# Side-chain recognition in a minibinder for an Imm21 family protein

The target was an Imm21 family immunity protein from Betaproteobacteria.

Target sequence: MRAHWINSNGGPYILASSYAASLWRATNGIFADNSDEYANDYQRACEINGYAGVIQSDDRSILVIDDLPSDLAVYLNTDTEAVLVKWVGAESDEKIWAALDAEMEFPFQILDFDFQITESELVIFDSSELFADVGENKLFLKLSLGVYSVEVLNYEPHDQLILQLFRLRRFLSTTTP

Starting binder sequence: MSRRDREPLTDEELVREARELLEAVRRAPGGGYTKPEVRRALKEIMAGNLFIPRAFVELAREILALV

All structures and binding effects described here were inferred by computation, not observed experimentally.

## 1. K35Y/A60R

Binder K35, in helix 2, formed a salt bridge with target D66 and hydrogen bonds to N49 and the C46 and I48 backbones. A60, in helix 3, grazed target L68. The mutations were predicted to be deleterious, and the mutant could not be placed reliably on the target. Tyrosine cannot supply lysine's charge, although the bulk of R60 may also have interfered.

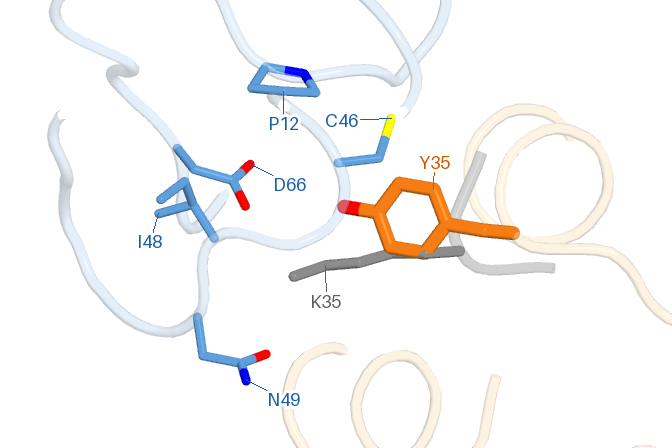
K35Y, with the old side chain in gray, the new one in orange, and target residues including C46, I48, N49 and D66 in blue. Each close-up shows one of several predicted models, with close polar atoms joined by dashes; a bond that most other predictions lack is treated as absent in the text.

## 2. L50H/F51H

In the binder loop preceding helix 3, L50 made backbone hydrogen bonds to target W87 and A90, while F51 lay against G89, A90, E91 and Q160. The predicted effect was neutral. H50 kept only the A90 bond; H51 touched Q160 and bonded to the D159 backbone. That polar gain may have offset lost packing, including some along helix 2.

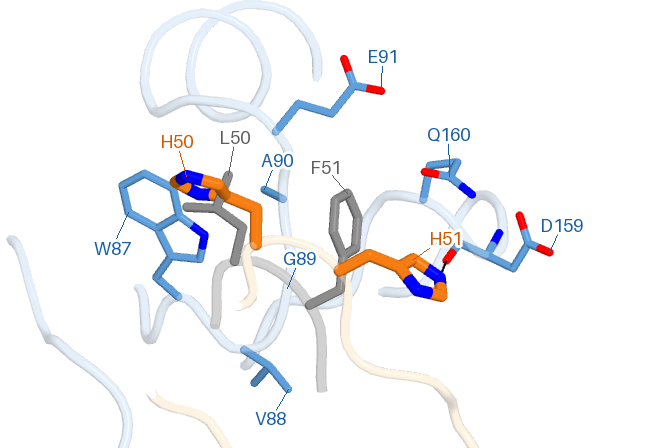
L50H/F51H near target W87, A90, D159 and Q160.

## 3. K43R/L50G

Binder K43, in helix 2, touched target P69 and paired with D71; L50 bonded through its backbone. The mutant ranked level with the parent. R43 preserved lysine's contacts and reached the target's S8 backbone. G50 retained both backbone bonds, suggesting that the leucine side chain was dispensable.

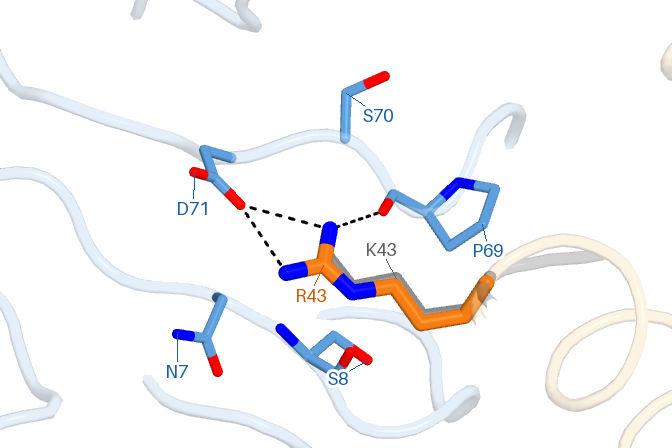
K43R beside target S8, P69 and D71.

## 4. L50P/F51L

Binder L50 and F51 lined the target stretch from W87 to E91, with F51 also touching Q160. This mutant was expected to be a much stronger binder and became the parent. P50 kept the backbone bonds, and L51 met A90, E91 and Q160. Binder R61 and L64 gained contact with target L68, while helix 2 lost some packing. Proline may have stiffened the loop, or leucine may have fitted better; their contributions were not separated.

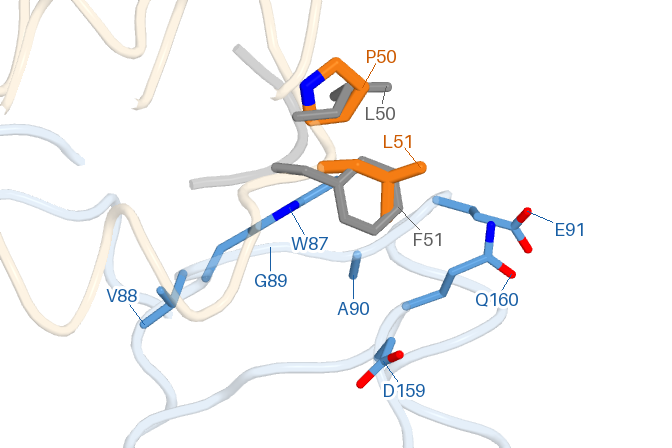
L50P/F51L against target W87, A90, E91 and Q160.

## 5. K43A/R61H

Binder K43 now bonded only to the target's S8 backbone. R61, in helix 3, paired with target D67, touched L68 and bonded to N154. The mutations were predicted to be beneficial and were carried forward. H61 hydrogen-bonded to D67 and stayed against L68, while binder A43, L42 and M46 all gained contact with target P69. The shorter side chains plausibly let the helices settle closer.

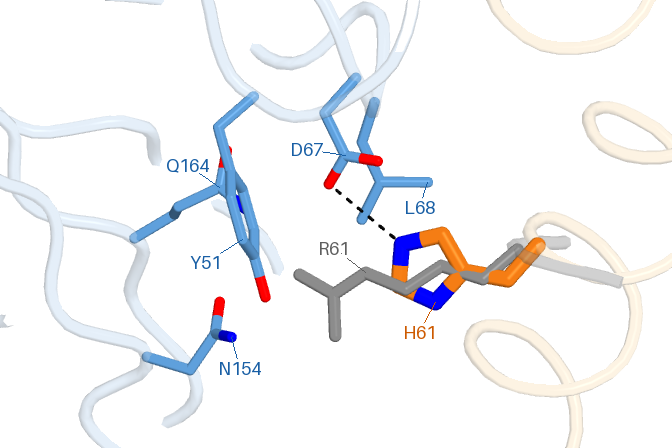
R61H near target D67, L68 and N154.

## 6. E7S/P50D

Binder E7, in the N-terminal loop, had no persistent partner; P50 rested on target W87 and bonded to W87 and A90. Neither design came out ahead in the prediction. S7 remained unengaged, and D50 reproduced proline's contacts, so the ring did not appear essential.

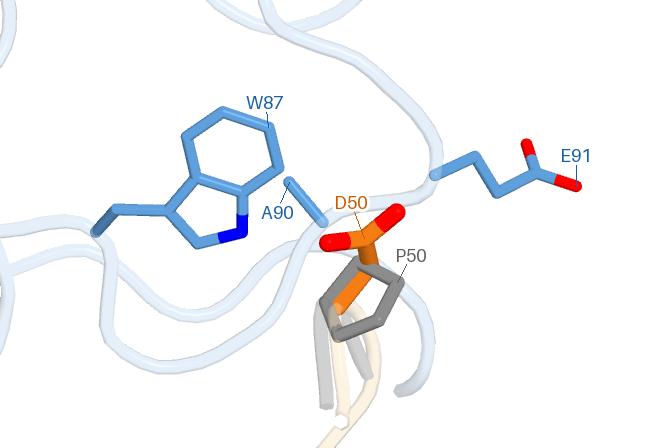
P50D beside target W87 and A90.

## 7. P50V/L51K

Binder P50 adjoined target W87 and A90, and L51 covered A90, E91 and Q160. The mutant came out behind in the prediction. V50 preserved its position's contacts, but K51 touched only E91, and binder K35 lost its bond to target C46. Poorer packing by the flexible, charged lysine was a likely contributor.

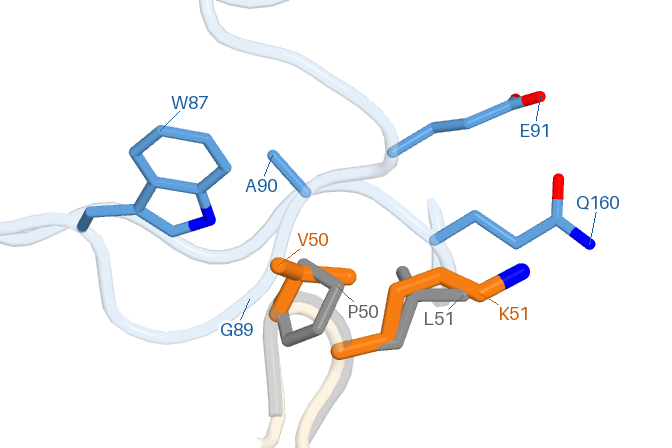
P50V/L51K near target W87, A90, E91 and Q160.

## 8. L42I/L64V

Binder L42, in helix 2, leaned on target P69, while L64, in helix 3, brushed D67 and L68. The predicted effect was negative. I42 still met P69, and V64 lost touch with the target. These small changes explained little, although both new residues are β-branched and suit helices less well than leucine.

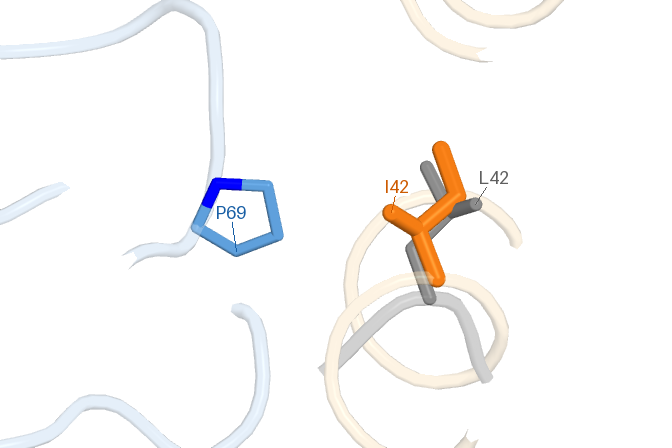
L42I next to target P69.

## 9. R39T/P53G

Binder R39, in helix 2, lay against target G10, bonded to the G10 and D67 backbones and paired with D66. Loop residue P53 skimmed target I162. The mutant ranked higher and replaced the parent. T39 kept only the G10 interactions, and G53 remained peripheral. Elsewhere, binder I52 gained a backbone bond to target V88, A43 reached N9 and V57 met L68, which H61 left. A compact residue at 39, a more flexible loop, or both may have allowed this reseating.

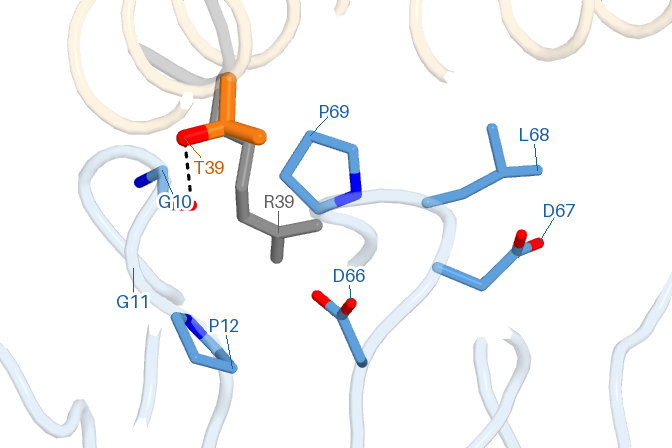
R39T near target G10, D66 and D67.

## 10. R4K/L64M

Near the binder's N-terminus, R4 formed a salt bridge with target D71; L64 only grazed D67 and L68. The pair was predicted to be neutral. K4 lost the bridge and brushed target N7, while M64 settled against D67. Either the changes cancelled or neither mattered much.

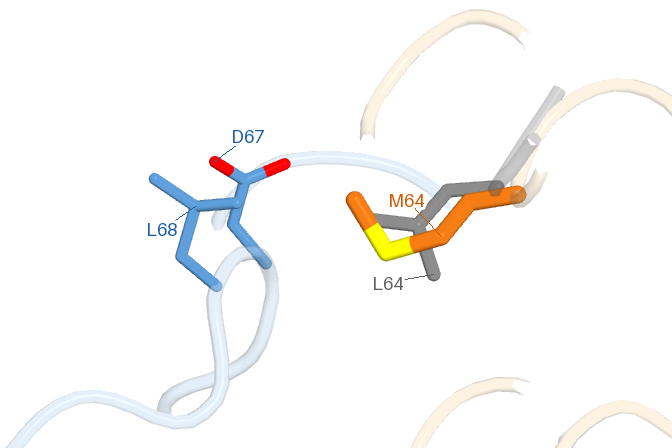
L64M beside target D67 and L68.

## 11. I52F/V57I

Binder loop residue I52 held target V88 through packing and a backbone hydrogen bond, and V57, in helix 3, touched L68. A much weaker binder was expected. F52 lost that bond and only skimmed V88, G89 and I162, while I57 shifted toward V88 and I162. The added bulk probably pushed the loop off the target strand.

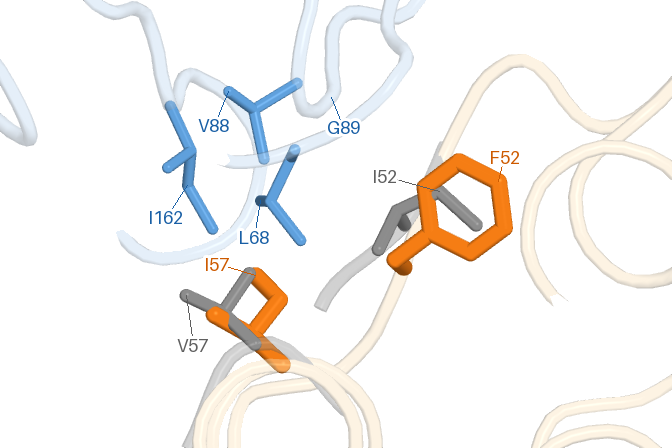
I52F/V57I among target L68, V88, G89 and I162.

## 12. K35I/L51F

Binder K35 engaged target D66 and the C46 and I48 backbones; L51 touched A90, E91 and Q160. The predicted effect was strongly negative, and no dependable bound arrangement emerged. Phenylalanine had been accommodated in the starting design, so suspicion fell mainly on losing lysine's charged hydrogen-bond donor, as in mutant 1.

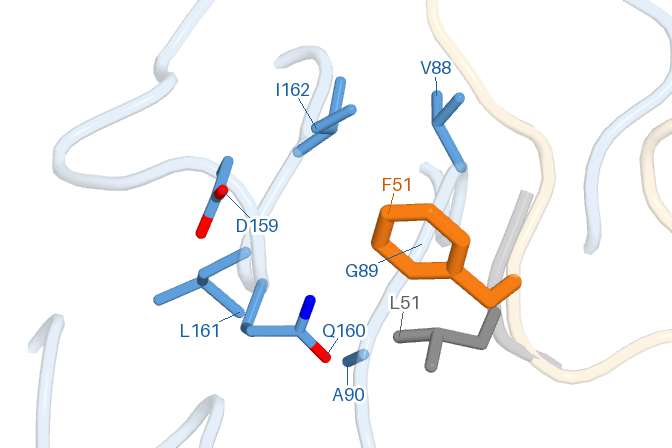
L51F near target G89, A90 and Q160.

## 13. T39H/P50T

Binder T39 touched and bonded to target G10, while P50 engaged W87 and A90. This mutant ranked lower. T50 kept proline's contacts, and H39 exchanged the G10 bond for bonds to D66 and the D67 backbone. Binder A43 left target N9 and I52 lost its bond to V88, suggesting that a larger residue at 39 undid the earlier reseating.

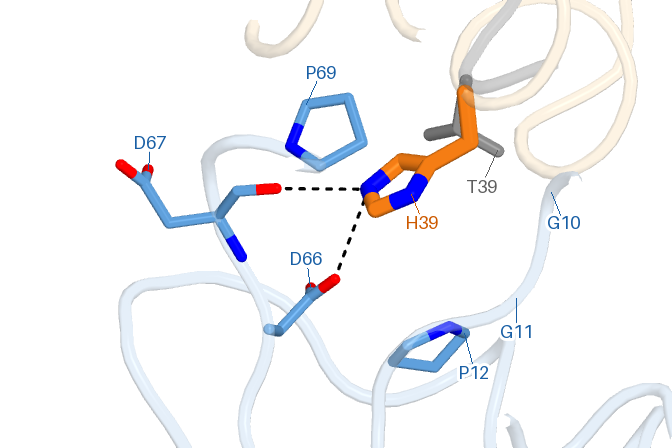
T39H near target G10, D66 and D67.

## 14. H61L/L64V

Binder H61 hydrogen-bonded to target D67, with L64 at the fringe of D67 and L68. The mutant fell far behind in the prediction. L61 touched L68 but could not bond to D67, and V64 made no lasting contact. Binder I52 and V57 also lost their hold on target V88 and L68. The polar link may have helped position helix 3, although L64V had also featured in the unfavorable mutant 8.

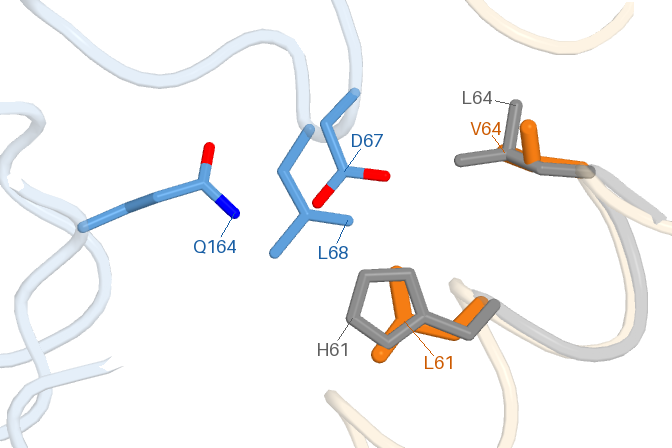
H61L/L64V beside target D67 and L68.

## 15. P36R/T39Q

Binder P36, in helix 2, nestled against target F31, Y42 and C46, and T39 against G10. The combination was predicted to be deleterious. R36 lost F31, Q39 traded its G10 bond for one to D66, and binder A43 left target N9. Both longer side chains may have hindered close approach.

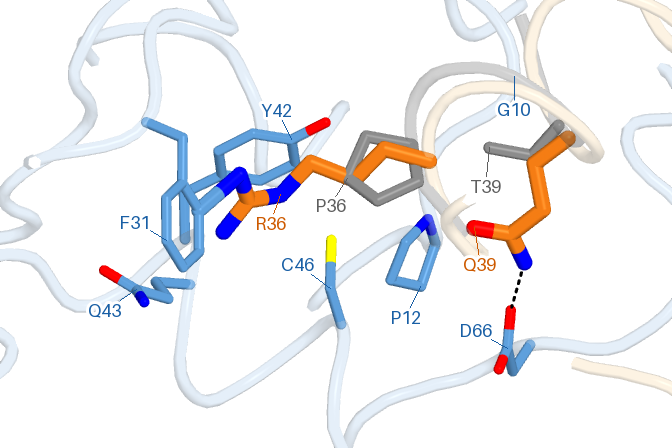
P36R/T39Q near target G10, F31, Y42, C46 and D66.

## 16. R4N/R54K

Binder R4 paired with target D71, and R54, in helix 3, with E156. The ranking was essentially unchanged. N4 had no stable partner, while K54 preserved the E156 bridge. The R4 bridge thus seemed expendable, and either cation served at 54.

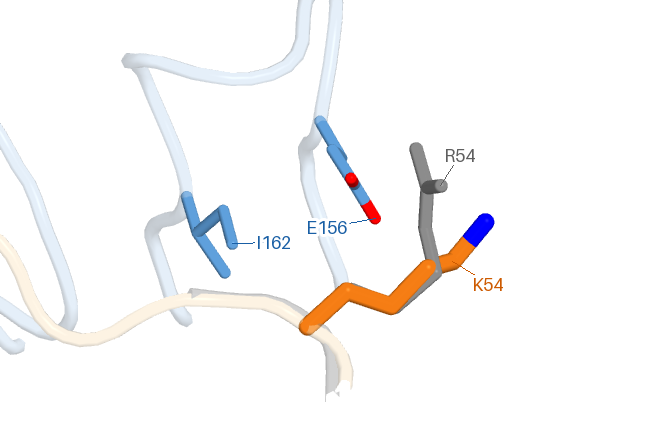
R54K beside target E156.

## 17. P36A/A43K

Binder P36 contacted target F31, Y42 and C46, while A43 touched N9 and P69. The mutant was expected to bind more weakly. A36 only brushed Y42, whereas K43 added a D71 salt bridge, bonds to the S8 and P69 backbones, and contact with G10. These gains apparently did not repay the loss of proline's packing, or lysine carried a cost of its own.

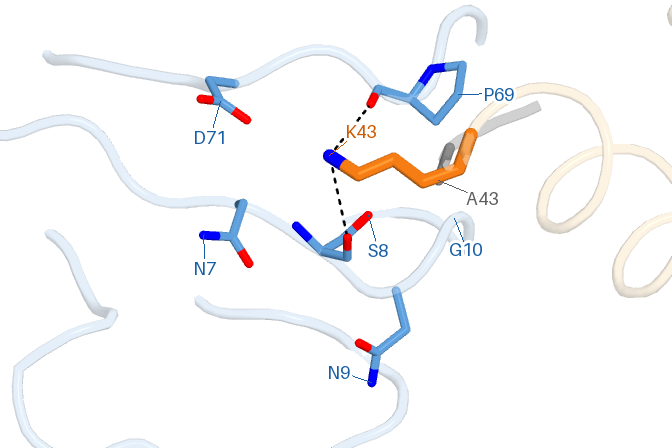
A43K near target S8, N9, P69 and D71.

## What the predictions favored

The best design was mutant 9, which carried R39T/K43A/L50P/F51L/P53G/R61H and ranked far above the start, with a confidently modelled interface.

Final binder sequence: MSRRDREPLTDEELVREARELLEAVRRAPGGGYTKPEVTRALAEIMAGNPLIGRAFVELAHEILALV

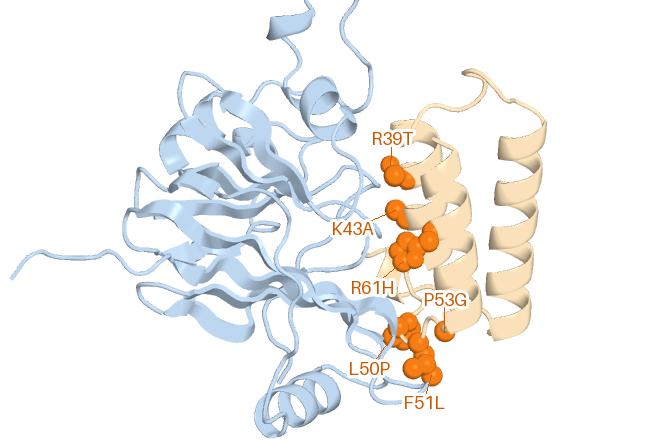
The final complex, with the target in pale blue, the binder in pale orange and side chains differing from the start as orange spheres.

Because mutations came in pairs, individual preferences remained inferences. In binder helix 2, the predictions favored lysine at 35 for target D66 and the neighboring C46 and I48 backbones, and proline at 36 against F31, Y42 and C46. Compact residues suited 39 and 43, facing target G10, N9 and P69, with L42 and M46 adding nonpolar contact to P69.

The binder loop was best served by backbone bonds from 50 and 52 to target W87, A90 and V88, with leucine at 51 and isoleucine at 52. Position 50 tolerated varied side chains. Helix 3 favored a cation at 54 for target E156, valine at 57 against L68, and a hydrogen-bond donor at 61 for D67.

The predictions argued against removing the charge at binder position 35, replacing P36, enlarging 39, crowding 52 and 57, or introducing lysine at 51, leucine at 61 or valine at 64. Overall, they favored a close fit with intact backbone bonds over long side chains reaching for extra polar partners.